Engineer: How does a nanobody grip a site of strands and loops that mixes hydrophobic side chains, charges and polar backbone? The target is a choice-of-anchor D domain-containing protein from Collybiopsis luxurians FD-317 M1.

Target sequence: MSAGNVSQLVVSNHGSFDASMWLIVGPGAAYALNPVIEAGNINVTFDLTTVRALNNGDQFTVRAVSGQGIQANNTTVLTFTRNSTDNARYSVTGIAVAPGISFQGIHPI

Starting nanobody: EVQLVESGGGLVQPGGSLRLSCAASGFKFRLYFMYWVRQAPGKGLEWVSEIDPSGSITKYPQSVRGRFTISRDNAKNTLYLQMNSLRPEDTAVYYCAKTGFGRPSGPFNLYFDVRGQGTLVTVSS

Modelled complex:
Amino acid sequence: MSAGNVSQLVVSNHGSFDASMWLIVGPGAAYALNPVIEAGNINVTFDLTTVRALNNGDQFTVRAVSGQGIQANNTTVLTFTRNSTDNARYSVTGIAVAPGISFQGIHPI
Amino acid sequence: EVQLVESGGGLVQPGGSLRLSCAASGFKFRLYFMYWVRQAPGKGLEWVSEIDPSGSITKYPQSVRGRFTISRDNAKNTLYLQMNSLRPEDTAVYYCAKTGFGRPSGPFNLYFDVRGQGTLVTVSS
């Protein structure tokens, strides 16, 4: 069910909009990551061990939100593991009214 | 390089109001979710407000909802907390913070990013 265990995300924004990145842990459990990724900014790293609401073993998906509030939801389920030496990679694409996000795999940090 | 400087604290009576300010420098303030946190004497840090980069989405715990209002001025790189209807349990040192997500600059960016000395709010009962 989970694609793997990670402690970081790496996101590249190939879209033409600034992308707000979110972890979706469950209903009512969505957490914004800092910072928002400017259009064209590549290989931005998010260290998930600093997200206080995440517990070891929590499962989550990743969402990108444009400045117009339009969501691109990725369906890959990941497991947060504090001691993992792996990251999950994502590519954000599209335009503000039609954002996209794709999972690019799990890689060593 | 990252600096967060809090101000505006003081001594107030219950039911009073204060407005806190946080001057930010050394990072692209407009791209960050920003937070107010507080530390009451003898207690750990408590999250008290969150604001998104645009300033349009705010969140509060139940303990302060309806009494505190977070805002920001991205042109001035300044974060604000308007505190109304103050209670003795609001007595604390208040800090502004950004969470340490997304930008590696060393191992210390992996921890909670409270950089300022805070500003003391005392609500006498």

Analyst: It has to cover nonpolar surface while replacing the hydrogen bonds that buried polar groups lose with water. All structures and binding outcomes here are computed, not measured. Numbering runs sequentially along each chain, and "the parent" is the best design so far.

Engineer: The first variant has L31Y and G100E. Binder Leu31, in CDR1, lies against target Val36 and Glu38 and shares a backbone hydrogen bond with that valine. Gly100, in CDR3, grazes target Thr50. How does it compare with the parent?

Analyst: It is predicted to bind far worse, with no reliable pose. Either larger side chain might crowd the interface.

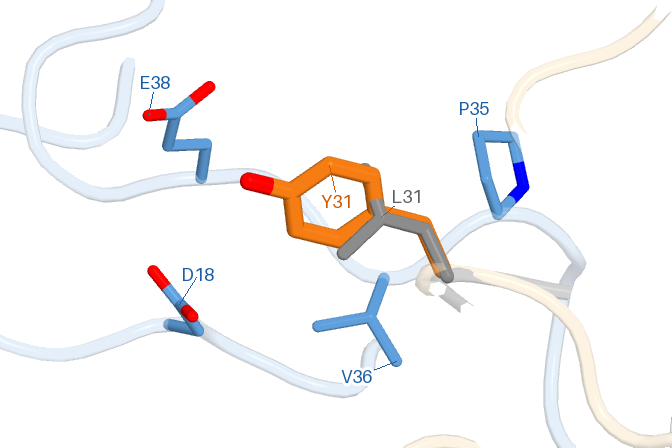
L31Y near target Asp18, Pro35, Val36 and Glu38, with the old side chain gray, the new one orange and target residues blue. Dashes in these pictures mark polar contacts in a single prediction; a bond that most other predictions lack is treated as absent in the text.

Engineer: Binder Arg30 forms salt bridges with target Asp18 and Glu38, Thr99 hydrogen-bonds to target Asn34, and Asn109 has no lasting contact. Will R30S, T99Y and N109L let the binder engage more strongly?

Analyst: No, far less strongly in the prediction, and its placement is uncertain. Serine cannot replace those salt bridges, though the other swaps may share the blame.

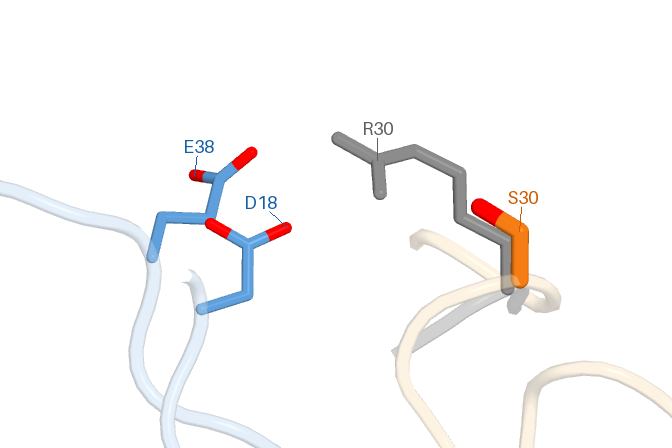
R30S beside target Asp18 and Glu38.

Engineer: Take G100L, P104D and L110Y in CDR3. Gly100 brushes target Thr50, while Pro104 and Leu110 lack regular partners. Is affinity intact?

Analyst: No, predicted affinity drops, and no dependable pose emerges. Replacing glycine and proline may change the loop's shape.

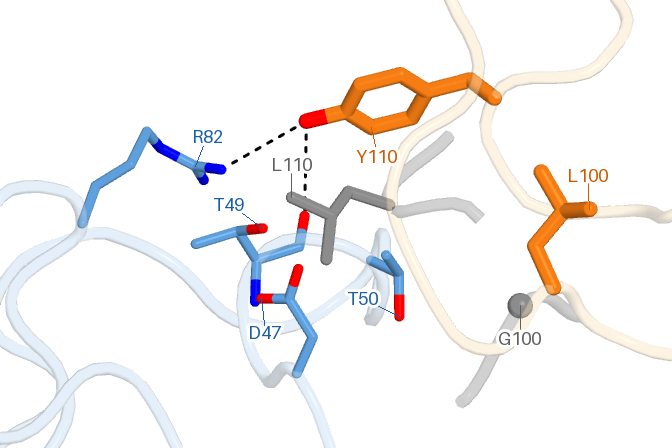
G100L and L110Y with target Asp47, Thr49, Thr50 and Arg82.

Engineer: Binder Leu31 rests on target Val36 and Glu38, Gly102 has no steady partner, and Tyr111 skims target Thr50. Is binding diminished with L31M, G102Q and Y111E?

Analyst: Yes, modelled binding is diminished. Without a trustworthy pose, the contacts cannot say which swap matters.

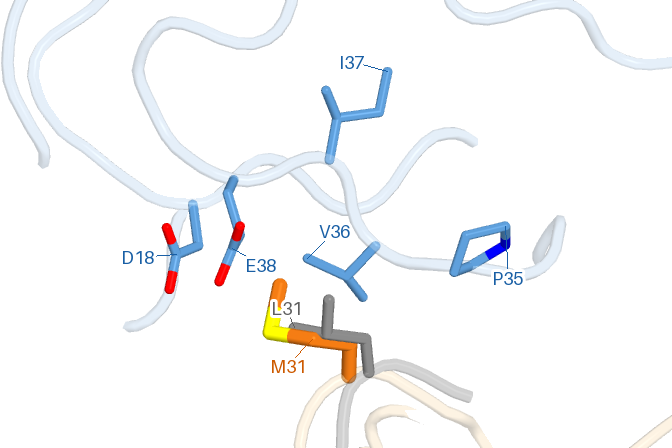
L31M with target Asp18, Pro35, Val36, Ile37 and Glu38.

Engineer: Phe112, in CDR3, makes no consistent target contact. Following F112S alone, how does the binder compare?

Analyst: It is predicted to bind better, and becomes the parent. Ser112 has no consistent contact either, so any benefit is presumably indirect, perhaps through how the loop sits.

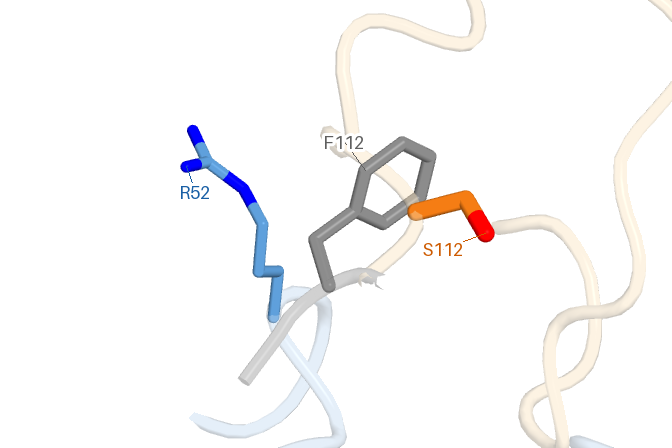
F112S with target Arg52.

Engineer: Binder Phe33 lies against target Trp22, Ala32 and Asn34, and its backbone hydrogen-bonds to that asparagine. Pro53, in CDR2, meets target Val36, while binder Tyr111 now lacks a stable contact. Will F33L, P53Y and Y111D strengthen engagement?

Analyst: No, computed binding is far weaker, with no settled pose. Leucine may cover less of the aromatic ring's patch, and tyrosine may overfill the proline's space.

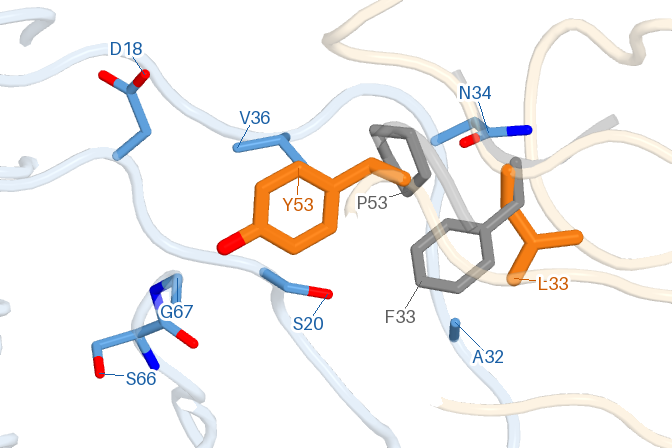
P53Y and F33L with target residues including Ala32, Asn34 and Val36.

Engineer: In this parent, the backbone of binder Thr99 hydrogen-bonds to target Asn34. Does T99P leave affinity intact?

Analyst: No, predicted affinity drops sharply, and the pose is unresolved. Proline lacks an amide hydrogen and restricts the backbone, either of which could disrupt that bond in this version of the loop.

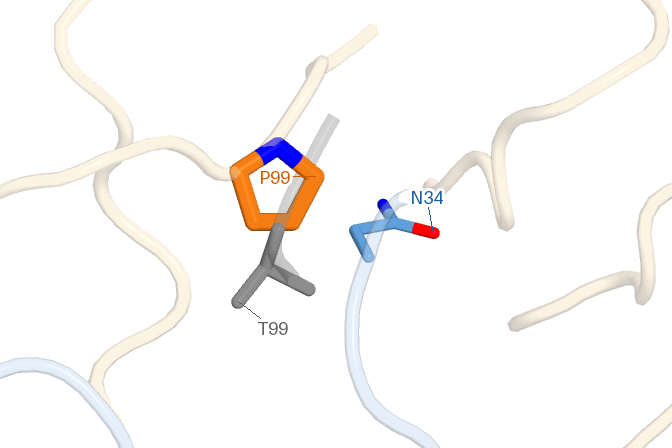
T99P beside target Asn34.

Engineer: Is binding diminished with F33D and K98S? Binder Phe33 covers target Trp22, Ala32 and Asn34, and binder Lys98 only just reaches that asparagine.

Analyst: Yes, greatly diminished in the prediction, with no convincing pose. A carboxylate probably suits that largely nonpolar patch poorly, although K98S may contribute.

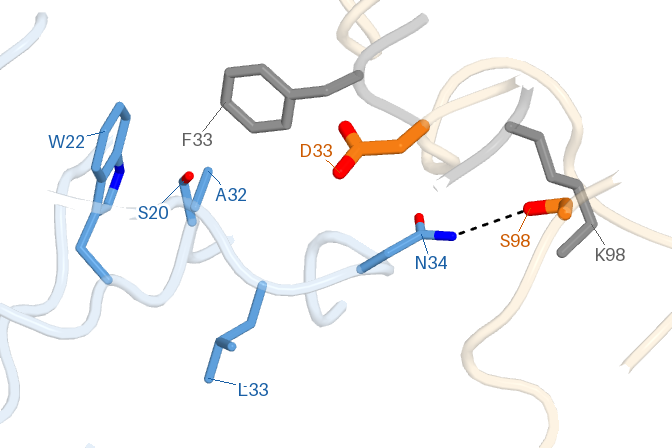
F33D and K98S with target Ser20, Trp22, Ala32, Leu33 and Asn34.

Engineer: Consider L31V, G100D and R103Y. Binder Leu31 contacts target Val36 and Glu38, Gly100 now grazes target Ala32, Leu33 and Asn34, and Arg103 brushes target Ala30 and Tyr31. How does this variant compare?

Analyst: It is predicted to bind worse. Binder Val31 keeps the backbone bond but leans on target Pro35 and Glu38. Binder Tyr103 meets target Tyr31, and Phe33 adds target Ser20, while binder Asp100 makes only glancing contacts. Lost packing on target Val36 or a poorly compensated charge may outweigh the additions.

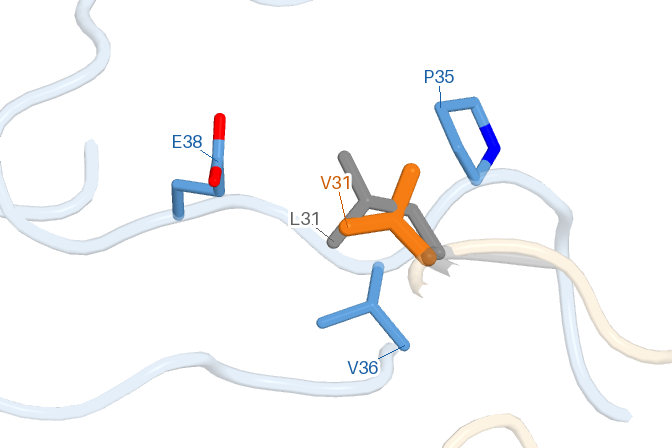
L31V against target Pro35, Val36 and Glu38.

Engineer: Binder Thr99 bonds to target Asn34, and Pro104 has no regular partner. Will T99P with P104I engage the target more strongly?

Analyst: No, modelled engagement is far weaker, with no reliable pose. Isoleucine apparently does not offset the proline's cost here.

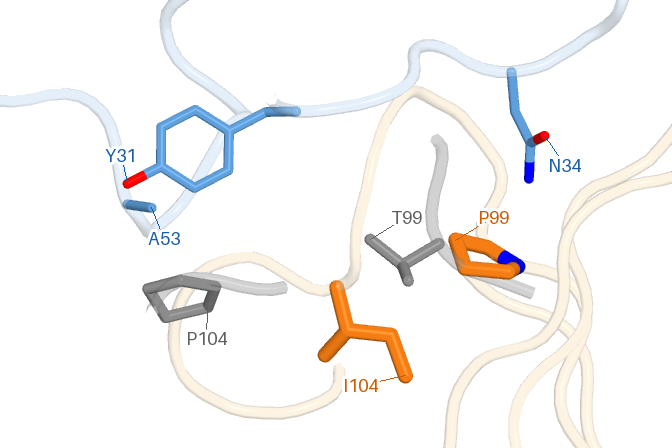
T99P and P104I with target Tyr31, Asn34 and Ala53.

Engineer: Does P104I alone, at that unengaged position, leave affinity intact?

Analyst: Yes, predicted affinity is about the same, so the parent stays. The pose shifts, binder Ile104 finds no lasting contact, and binder Phe101 leaves target Thr50. The new side chain seems to have nothing to grip.

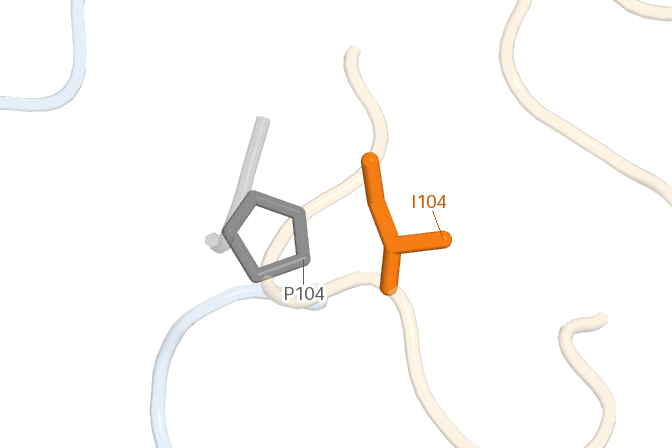
P104I, with the old binder laid onto the new pose and no target residue close enough to draw.

Engineer: Now combine F33W, T99P and P104I. Binder Phe33 covers target Trp22, Ala32 and Asn34, Thr99 bonds to that asparagine, and Pro104 is unengaged. Is binding diminished?

Analyst: No, predicted binding is enhanced, and all three swaps carry forward. In a shifted pose, binder Trp33 keeps the phenylalanine's contacts, Pro99 rests on target Asn34, and Ile104 nestles against target Tyr31, Ala32 and Val51. Binder Phe101 moves from target Thr50 and Val51 to Pro35 and Phe46, and binder Gly102 gains a backbone bond with target Asn34.

Only F33W separates this from the much poorer T99P and P104I pair, so tryptophan makes the difference in that setting. Its larger ring may favor a placement where the reshaped CDR3 fits.

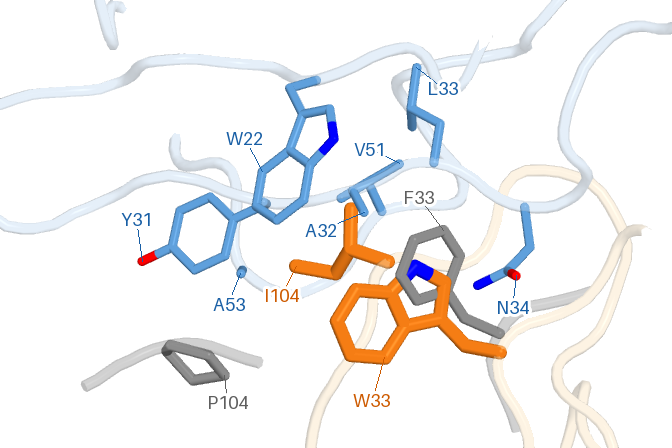
F33W and P104I with target residues including Trp22, Tyr31, Ala32, Asn34 and Val51.

Engineer: Binder Arg103 now hydrogen-bonds through its backbone to target Asn34, and Tyr111 skims target Arg52. Following R103D and Y111R, how does the binder compare?

Analyst: It is predicted to bind better, and becomes the parent. Binder Asp103 keeps the backbone bonds, and Arg111 has no steady partner. The contacts neither explain the gain nor separate the swaps.

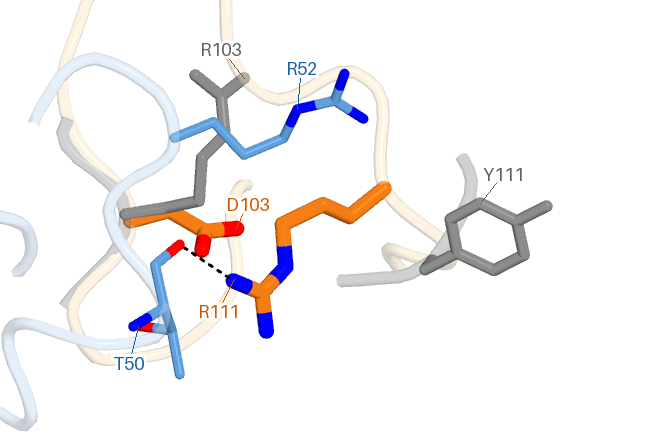
R103D and Y111R with target Thr50 and Arg52.

Engineer: Binder Ser105 hydrogen-bonds to the backbone of target Ala32 through both its backbone and its hydroxyl. Will S105R engage more strongly?

Analyst: No, far less strongly by prediction. Arg105 keeps only the backbone bond. The lost hydroxyl bond is a likely cause, perhaps along with arginine's bulk.

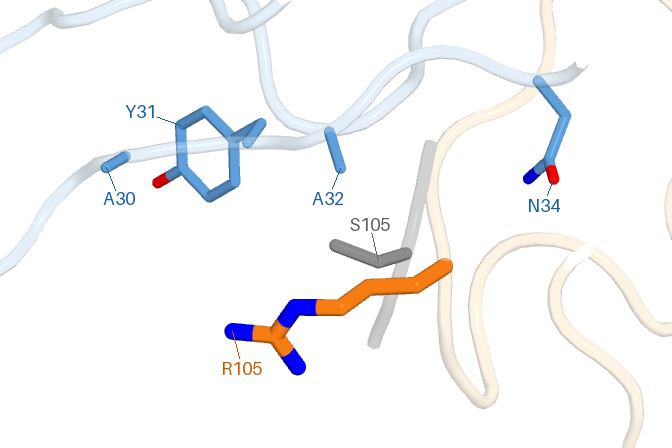
S105R with target Ala30, Tyr31, Ala32 and Asn34.

Engineer: Binder Leu31 lies on target Val36 and Glu38, Tyr32 on target Asn34 and Pro35, and Phe101 on target Pro35 and Phe46. Do L31R, Y32H and F101Q leave affinity intact?

Analyst: No, computed affinity falls steeply, and no pose is dependable. Making three packing residues more polar at once probably sacrifices hydrophobic contact.

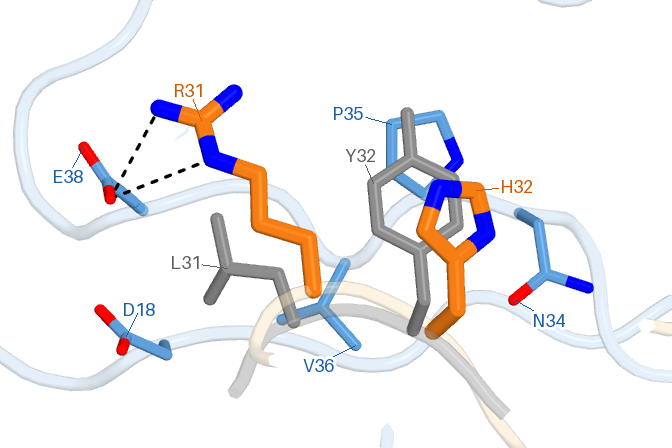
L31R and Y32H with target Asp18, Asn34, Pro35, Val36 and Glu38.

Engineer: Binder Pro99 sits against target Asn34, and Asn109 grazes target Thr50 and Arg52. Is binding diminished with P99T and N109S?

Analyst: Yes, predicted binding is greatly diminished. Binder Thr99 regains its backbone bond to target Asn34, but the pose shifts and binder Gly102 and Asp103 lose their backbone pairing with that residue. Binder Phe101 trades target Pro35 for Thr50, and Ser109 has no stable contact. Proline, costly in an earlier parent, may now hold the loop in register, though N109S could also matter.

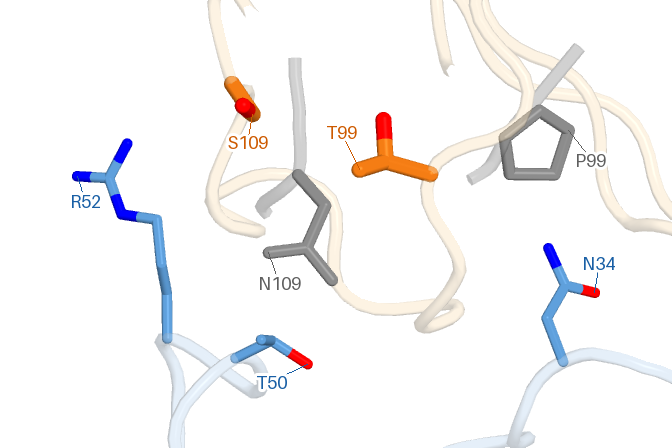
P99T and N109S with target Asn34, Thr50 and Arg52.

Engineer: Which design ranks highest overall?

Analyst: The one carrying F33W, T99P, R103D, P104I, Y111R and F112S. It is predicted to bind far better than the start, with a confidently modelled interface.

Final sequence: EVQLVESGGGLVQPGGSLRLSCAASGFKFRLYWMYWVRQAPGKGLEWVSEIDPSGSITKYPQSVRGRFTISRDNAKNTLYLQMNSLRPEDTAVYYCAKPGFGDISGPFNLRSDVRGQGTLVTVSS

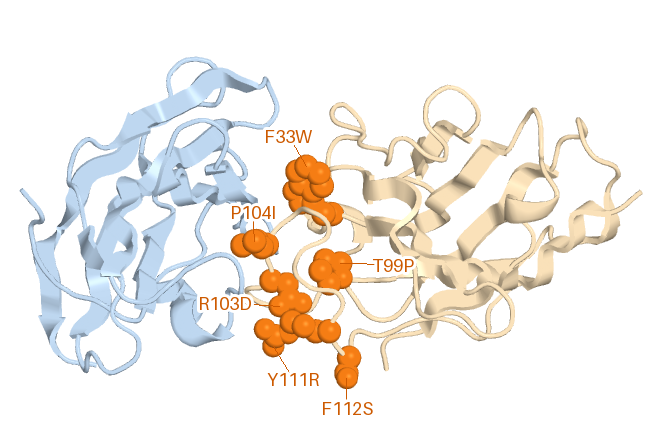
The whole final complex, target pale blue and binder pale orange, with side chains that differ from the start as orange spheres.

Engineer: What does this target want from a binder?

Analyst: The predictions favor hydrogen bonds along target Ala32 to Val36, centered on Asn34, with nonpolar packing around them. In CDR1, basic Lys28 and Arg30 meet target Glu38, and the arginine also reaches Asp18. Binder Leu31 and Pro53 cover target Val36, aromatic Tyr32 lies on target Pro35, and the large ring of Trp33 meets target Trp22 and Ala32.

In CDR3, they favor Pro99 when Trp33 and Ile104 accompany it. Hydrophobic Phe101 then faces target Pro35 and Phe46, and Ile104 faces target Tyr31 and Val51. The backbones of binder Gly102 and Asp103 pair with target Asn34, and a small hydroxyl side chain at 105 suits target Ala32.

They argue against arginine at binder position 105 and against Pro99 without its partners. Less certainly, because those swaps come in groups, they disfavor replacing Arg30 or Leu31, enlarging Gly100, or putting smaller or polar side chains at the binder's aromatic packing positions.